# Shaping a minibinder against a glutaredoxin

The target is a glutaredoxin from Cryptococcaceae: MSASLLNRMSLRLASLAAHLRPAPRFAPRYFASTRTIGQSTSNAMSNDIKAFVDKTIADNKVVVFSKSYCPYCKRAKQYLAEDTSDVLVLELDEREDGSQIQAYLPTLSGFSTVPQIFINKESIGGSSDLLKLSHDQVKAKIAA

The starting binder has 68 residues: LREIIRTIRRIIRAIRNIREERRQLREAAARGQGTPEEQQQRIETIRHLRRILRRLIRELYMLMLAAA

Co-folded model of the target and the binder:
């Protein structure tokens, strides 16, 4: 009995092919089940998320909705750092409400990926959209 | 050791992040949403996470050897 637990740890250490195997059928059901009865409160949760996101964008000149592991997000943050030190970054992978925030953002921006960049309440778009702007253009948008 | 536990936590987080990115890719495909560029960005992010996971597994192995 205990040998099978040690074998599972050893297999993960020894096999890189297993590092990418799909979640077992049991694990997907666990993830689906963790969205318990939140549907009965989903409208209240959505309004709370909307209010939070809208206020965040309204109160901060530059907001980046990001994931800490996303290379496109890193590129966007580095690009903005050349133009201003006043950037609010929300790392959605590190927040309990991160998936809900990410689900709301398309209603403002029209796309679903991160990064999502807002300057002076306006969606700039994602990483590729930001990089099309010169630093002078970015600074002008911040100043506006 | 604290280093081993920290590395295991990072591995678990990397696996969770890969699963989330795959879920979003499947949901976008099911809804007919997402440009080819958005899909490519998710695929490249998943590849990046896989490289991180490989590095962490190697680090854990080396830490466990050092602890033996």
């Amino acid at each position: 009995m205990s040998a099978s637990l040690l074998n599972r740890m050893s297999l993960r250490l020894a096999s890189l092919a297993a590092h990418l195997r799909p979640a077992p059928r049991f694990a997907p059901r666990y993830f689906a089940s963790t969205r318990t009865i939140g549907q009965s409160t989903s409208n209240a949760m959505s309004n709370d998320i909307k209010a939070f996101v809208d206020k965040t964008i309204a109160d901060n000149k530059v907001v980046v909705f990001s994931k800490s592991y996303c290379p496109y997000c890193k590129r966007a943050k580095q690009y903005l750092a050349e133009d201003t030190s006043d950037v609010l970054v929300l790392e959605l992978d590190e927040r309990e409400d991160g998936s809900q925030i990410q689900a709301y953002l398309p209603t403002l921006s029209g796309f679903s990926t991160v990064p999502q960049i807002f300057i002076n309440k306006e969606s700039i778009g994602g990483s590729s959209d930001l990089l099309k702007l010169s630093h002078d253009q970015v600074k002008a948008k911040i100043a506006a | 050791l604290r280093e081993i536990i920290r590395t295991i936590r990072r591995i678990i987080r990397a696996i969770r992040n890969i699963r989330e990115e795959r879920r979003q890719l499947r949901e976008a495909a099911a809804r007919g949403q997402g440009t080819p560029e958005e899909q490519q960005q998710r695929i490249e992010t998943i590849r990046h996470l896989r490289r991180i996971l490989r590095r962490l597994i190697r680090e854990l192995y080396m830490l466990m050897l050092a602890a033996a």

The site centers on target Tyr69, Pro71 and Tyr72. From helix 1, binder Asn17 and Glu21 rest against target Tyr69, while Glu21 also pairs with target Lys67 and Gln24 hydrogen-bonds to target Gln102. Helix 2 lies across all three central residues and reaches target Thr113 and Ser128.

Every structure and outcome here is computed, and nothing has been measured in a lab. Each variant is compared with the parent, the best design so far. Residues belong to the binder unless marked as the target's.

## Around target Tyr69 and Thr113

What happens with leucine in place of Asn17 and aspartate in place of Glu38? The variant is predicted to bind far worse. The original residues pack against target Tyr69 and Thr113, respectively. Now the binder cannot be placed reliably, and either change could be responsible.

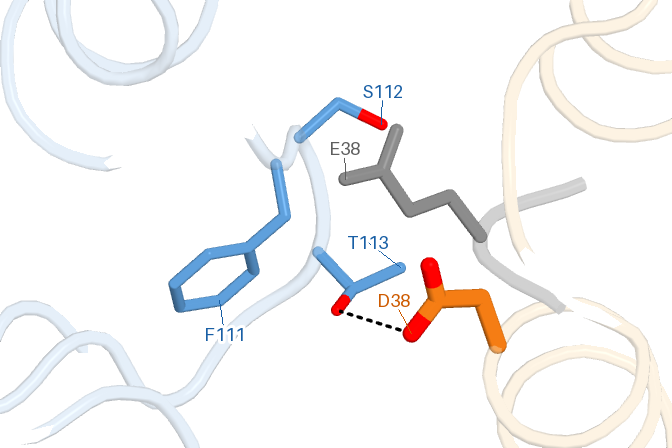
Aspartate in place of Glu38 near target Phe111, Ser112 and Thr113, with the old side chain gray, the new one orange and target residues blue. The close-ups each come from a single predicted structure, whose polar contacts are dashed; the discussion ignores those that don't recur across predictions.

How does serine in place of Arg42 fare? The calculation disfavors it. Arginine only grazes target Gln102, Ser112 and Thr113; serine keeps no lasting contact, and the binder shifts. The long side chain may help position helix 2.

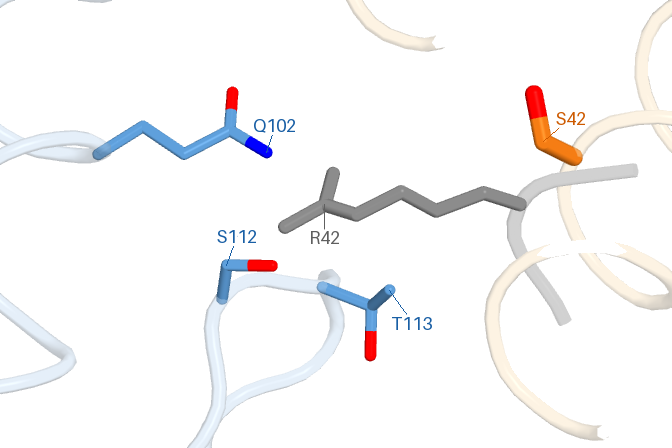
Serine in place of Arg42, with target Gln102, Ser112 and Thr113.

What about leucine in place of Arg22 with methionine in place of Thr45? Predicted binding is much worse, and no reliable arrangement emerges. Arg22 has no lasting target contact, whereas Thr45 sits against target Tyr69 and Pro71. Methionine may crowd that spot, though its effect is not isolated.

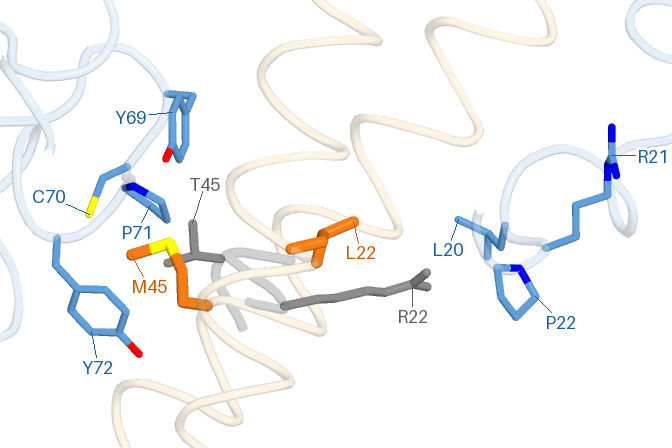
Methionine in place of Thr45 and leucine in place of Arg22, overlaid on the parent's pose, with target residues including Tyr69 and Pro71.

What follows from histidine in place of Glu38 and arginine in place of Gln39? This variant is predicted to bind better and becomes the parent. The binder shifts, and His38 adds target Phe111 to glutamate's contact with target Thr113. Pairing two rings plausibly helps, but position 39, without steady contact in either form, could contribute indirectly.

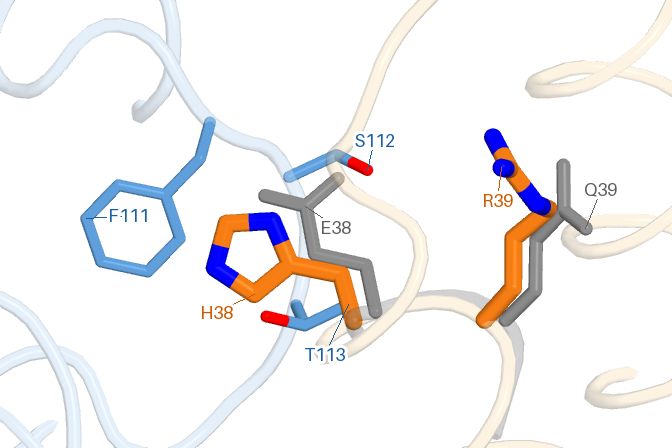
Histidine in place of Glu38 and arginine in place of Gln39, with target Phe111, Ser112 and Thr113.

## The polar contacts at target Ser128, Tyr72 and Lys67

What does isoleucine in place of Glu37 do? It is predicted to bind worse. Glutamate hydrogen-bonds to target Ser128, which isoleucine's hydrocarbon side chain only brushes. The bond from Glu44 to target Tyr72 also disappears, so the cost may spread along the helix.

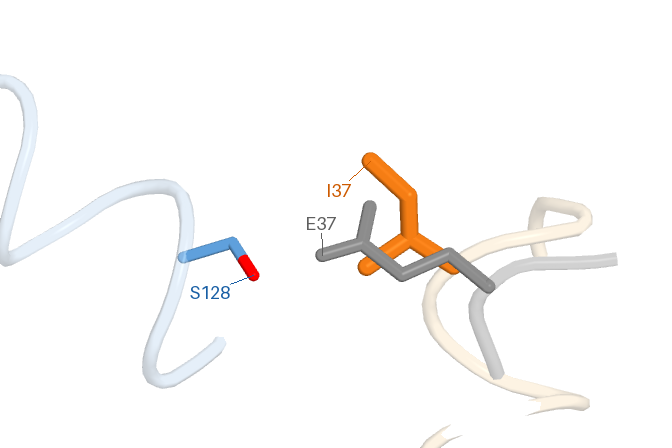
Isoleucine in place of Glu37, beside target Ser128.

How do aspartates in place of Glu20 and Glu37, leucine in place of Gln24 and methionine in place of Leu49 fare together? The calculation strongly disfavors them. Leu24 cannot keep the hydrogen bond to target Gln102, Asp37 falls short of target Ser128, and Asp20 loses faint contacts. Met49 still meets target Tyr69. The missing bonds are likely costs, even though Arg42 no longer sits near the like-charged target Lys67.

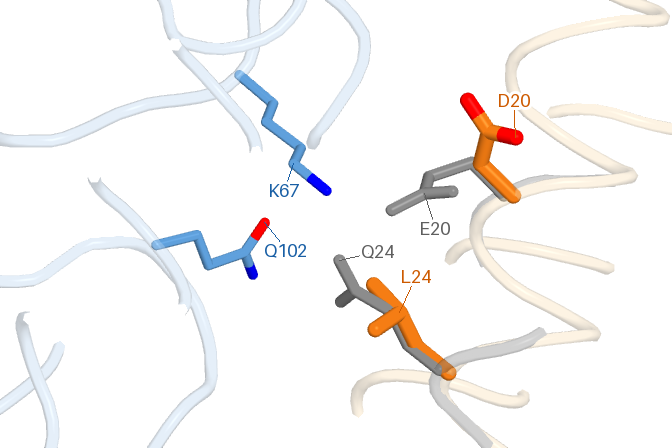
Leucine in place of Gln24 and aspartate in place of Glu20, with the parent overlaid on the new pose, near target Lys67 and Gln102.

And aspartate in place of Glu44? It is favored by the calculation and is carried forward. Both acids hydrogen-bond to and pack against target Tyr72, so the contacts do not explain the gain. Perhaps the shorter side chain gives up less freedom on binding.

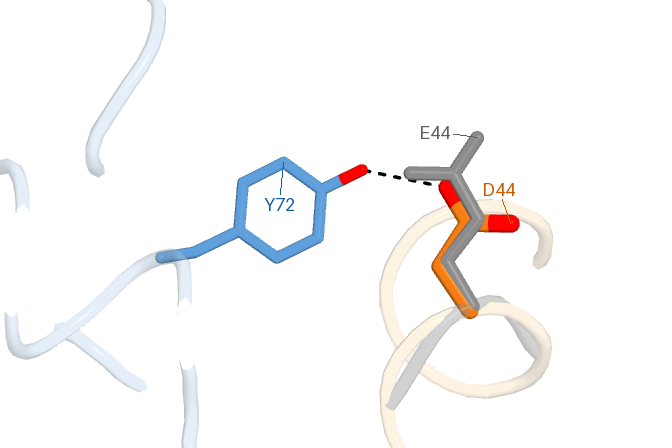
Aspartate in place of Glu44, with the parent overlaid on the new pose, beside target Tyr72.

What comes of methionine in place of Arg19, phenylalanine in place of Glu21, asparagine in place of Gln24 and tryptophan in place of Ala68? The variant is predicted to bind far worse, and its placement is uncertain. Phenylalanine cannot reproduce Glu21's salt bridge to target Lys67 or hydrogen bond to target Tyr69. Asparagine may be too short for Gln24's bonds to target Lys67 and Gln102. These two changes are the likelier causes, since Arg19 and Ala68 lack steady target contacts.

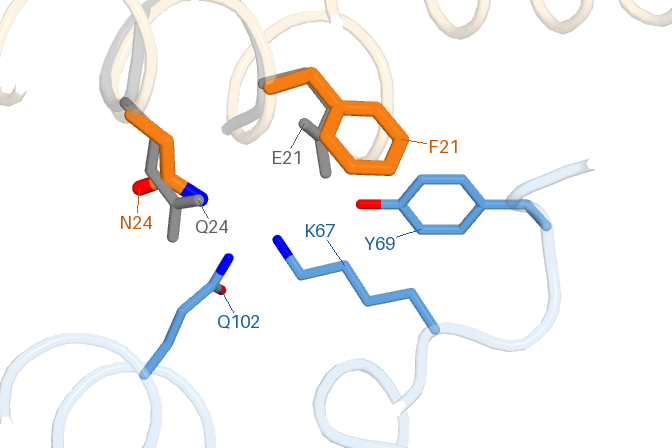
Phenylalanine in place of Glu21 and asparagine in place of Gln24, overlaid on the parent's pose, with target Lys67, Tyr69 and Gln102.

## The flanks and center of the site

Does glutamine in place of Arg50 matter? Predicted binding is about the same, so the parent stays. Arginine has no steady contact, but in a shifted pose glutamine bonds to the backbone of target His19 and packs against target Leu20. Ile15 and Arg19 also meet this N-terminal stretch. Extra contacts need not improve a design.

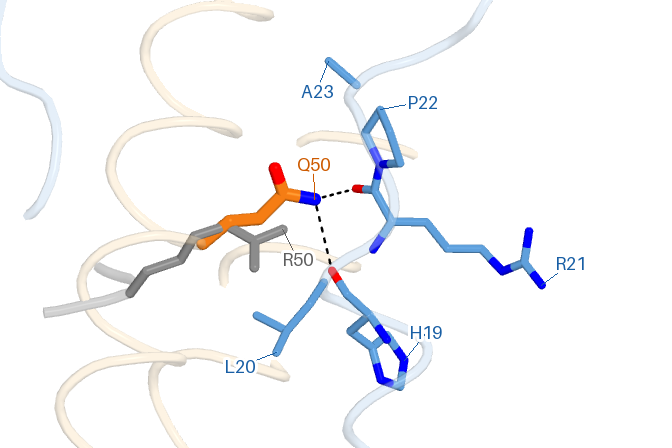
Glutamine in place of Arg50, with target His19 through Ala23.

What about glutamate in place of Gln24? The calculation is essentially indifferent, and the parent keeps glutamine. The binder shifts, the hydrogen bond to target Lys67 becomes a salt bridge, and the bond to target Gln102 remains. The cost of drawing a charge out of water may offset the attraction.

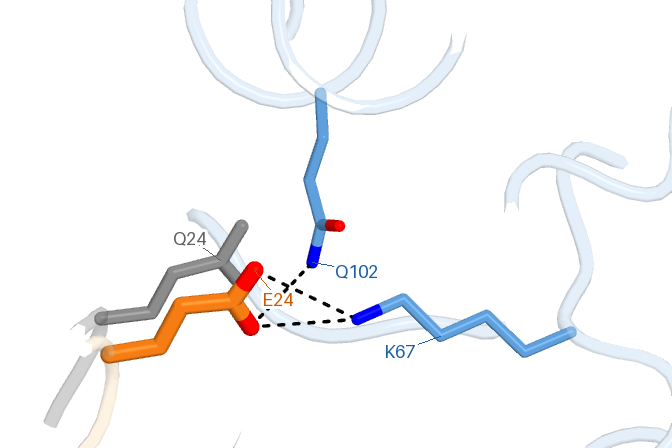
Glutamate in place of Gln24, with target Lys67 and Gln102.

What happens with alanine in place of Arg19, glutamate in place of Gln24, valine in place of Thr45 and phenylalanine in place of Met64? The variant is predicted to bind better, and the parent takes all four changes. Thr45 packs against target Tyr69, Cys70 and Pro71; in a shifted pose, Val45 meets target Tyr69 and Tyr72. Glu24 pairs with target Lys67 and both bonds to and packs against target Gln102, while His38 leaves target Thr113. Positions 19 and 64 make no steady contact. Valine, shaped like threonine but nonpolar, plausibly suits the two rings, though no variant tests it alone.

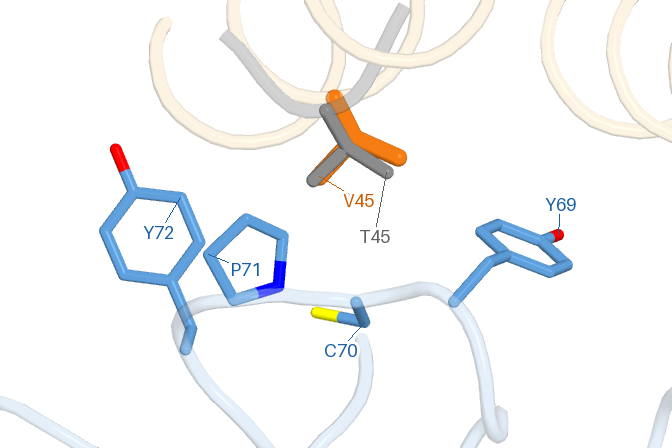
Valine in place of Thr45, with target Tyr69, Cys70, Pro71 and Tyr72.

How do glutamate in place of Asp44 and alanine in place of Val45 fare? Predicted binding is far worse. Glu44 keeps the bond to target Tyr72 and adds packing, but Ala45 hardly reaches target Tyr69 and Pro71. As the binder shifts, His38 regains target Thr113, while Gln33 leaves target Pro106 and Arg42 loses its bond to target Ser112. Alanine probably underfills the center, and returning to glutamate may add to the loss.

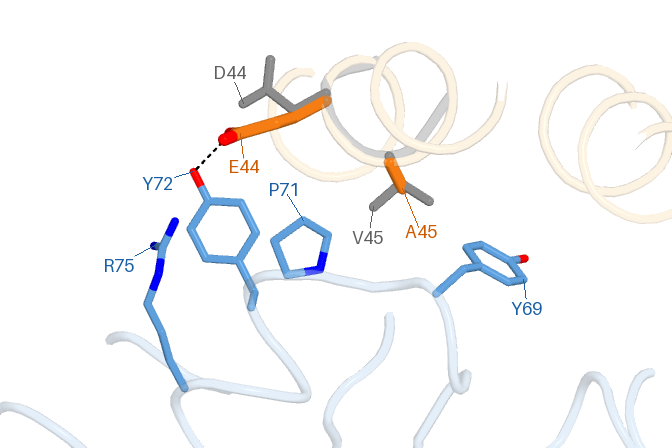
Alanine in place of Val45 and glutamate in place of Asp44, with the parent overlaid on the new pose, near target Tyr69, Pro71, Tyr72 and Arg75.

## Target Tyr69 and the surrounding loops

What follows from histidine in place of Asn17, tryptophan in place of Glu20, asparagine in place of Arg23 and phenylalanine in place of Leu49? The set is strongly disfavored by the calculation, with no dependable pose. In the parent, Asn17 and Leu49 pack against target Tyr69, while Glu20 and Arg23 only skim the target. Three new rings may crowd the site, but no single cause stands out.

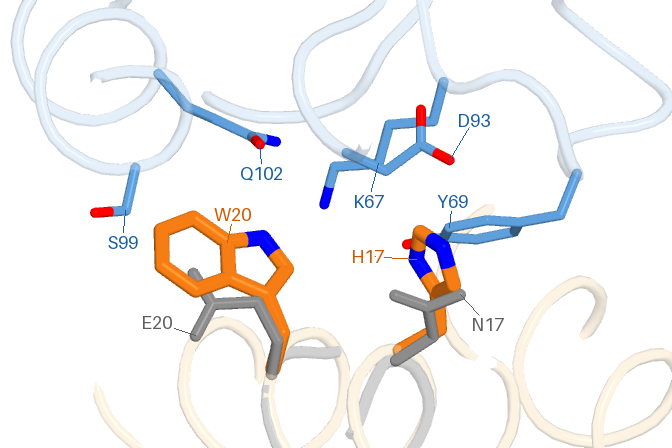
Histidine in place of Asn17 and tryptophan in place of Glu20, overlaid on the parent's pose, with target Lys67, Tyr69, Asp93, Ser99 and Gln102.

What does lysine in place of Asn17 do? It is predicted to bind much worse. Lysine still packs against target Tyr69, and His38 regains target Thr113, so the contacts leave the loss unexplained. A long, charged side chain may fit less well than a compact amide.

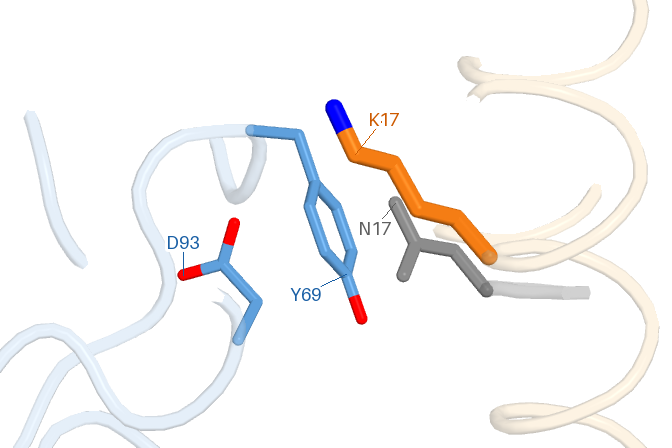
Lysine in place of Asn17, with target Tyr69 and Asp93.

And serine in place of Glu37 with asparagine in place of Arg42? The calculation heavily disfavors the pair. The hydrogen bonds to target Ser128 and Ser112 vanish, probably because the new side chains are too short. The binder shifts and Gln33 leaves target Pro106. New contacts, from His38 to target Thr113 and from Gln41 to the backbone of target Val114, do not compensate.

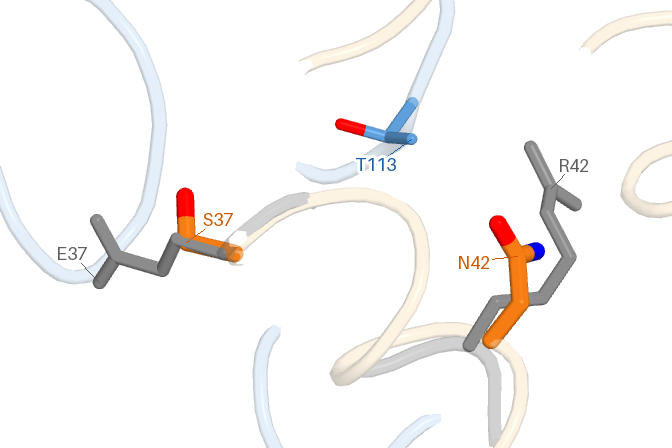
Asparagine in place of Arg42 and serine in place of Glu37, with the parent overlaid on the new pose, near target Thr113.

How does phenylalanine in place of Asn17 fare? Its predicted binding is far worse. The ring packs against target Tyr69 as asparagine does, but the binder moves, losing Glu24's bond to target Gln102 and Gln33's contact with target Pro106. The added bulk may push helix 1 out of position.

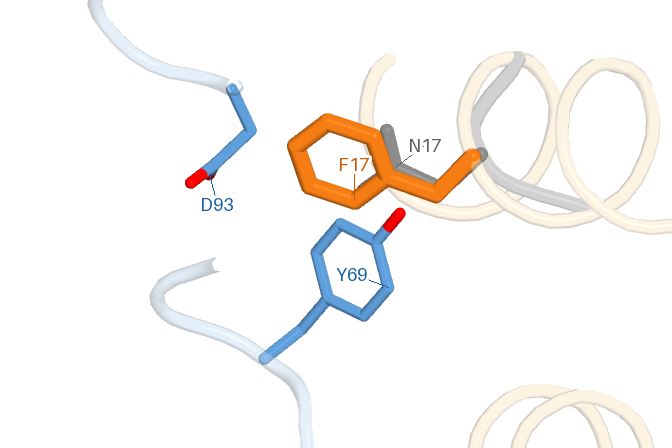
Phenylalanine in place of Asn17, with the parent overlaid on the new pose, near target Tyr69 and Asp93.

## The face of helix 2

What comes of asparagine in place of Glu24, glutamates in place of His38 and Gln41, and methionine in place of Val45? The variant is predicted to bind far worse. Asn24 loses the bonds to target Lys67 and Gln102, Glu38 trades target Phe111 for Thr113, and Met45 trades target Tyr72 for Cys70. Glu41 stays against target Tyr72. The shifted binder also loses target Pro106 and Ser128, so the damage may have several sources.

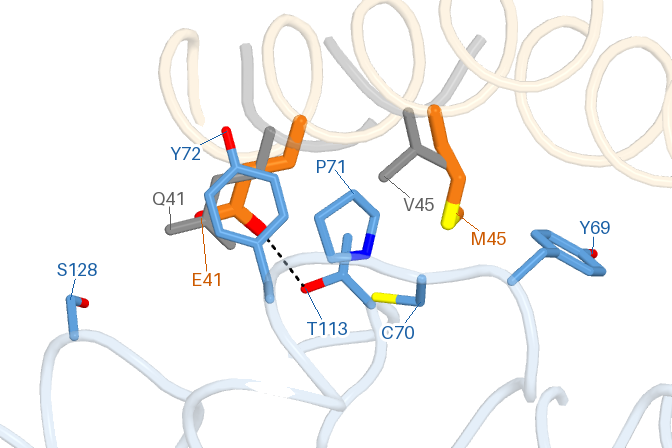
Methionine in place of Val45 and glutamate in place of Gln41, with target residues including Tyr69, Tyr72 and Thr113.

Does methionine in place of Ile52 matter? Predicted binding hardly changes, and the parent stays. Neither hydrophobic side chain makes steady contact with the target, which fits the lack of effect.

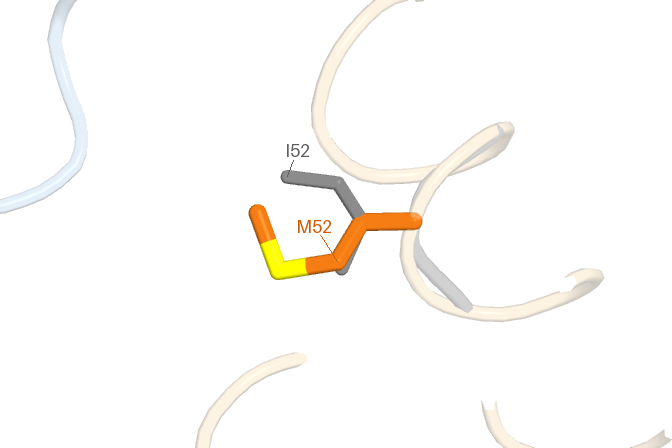
Methionine in place of Ile52, with the parent overlaid on the new pose and no target residue close enough to draw.

## What this target wants from a binder

The best design carries Ala19, Glu24, His38, Arg39, Asp44, Val45 and Phe64. It is predicted to bind far better than the start, with a confidently modelled interface.

Its sequence is: LREIIRTIRRIIRAIRNIAEERRELREAAARGQGTPEHRQQRIDVIRHLRRILRRLIRELYMLFLAAA

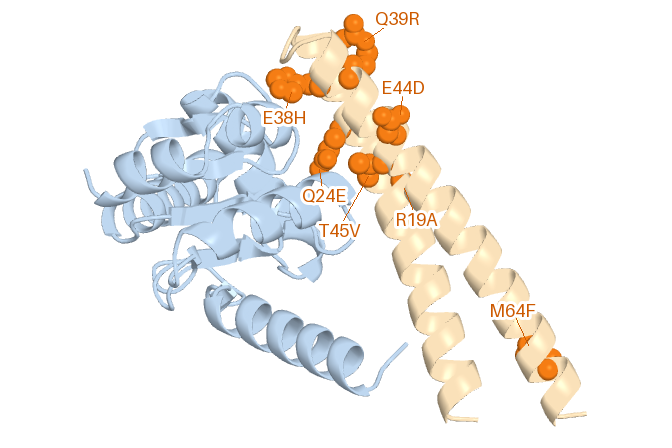
The final complex, with the target pale blue, the binder pale orange and side chains that differ from the start as orange spheres.

At the center, the predictions favor a close fit around target Tyr69, Pro71 and Tyr72. That means compact asparagine at binder position 17, the shorter acid aspartate at 44, and probably a small branched side chain such as valine at 45. Gln41, His48 and Leu49 complete this surface, though none is tested alone.

Around it, they favor polar side chains with enough reach: Glu21 for target Lys67 and Tyr69, glutamate or glutamine at 24 for target Lys67 and Gln102, Glu37 for target Ser128, and Arg42 for target Ser112. Histidine at 38 appears to suit target Phe111. In the binder's loop, Gln33 rests on target Pro106 and Gly34 makes a backbone hydrogen bond with target Gly110.

The predictions argue against long or bulky residues at 17, isoleucine at 37 and shortening Arg42. Methionine or alanine at 45, and shorter side chains at 24 or 37, appear only in disfavored combinations, so the warning against them is less certain.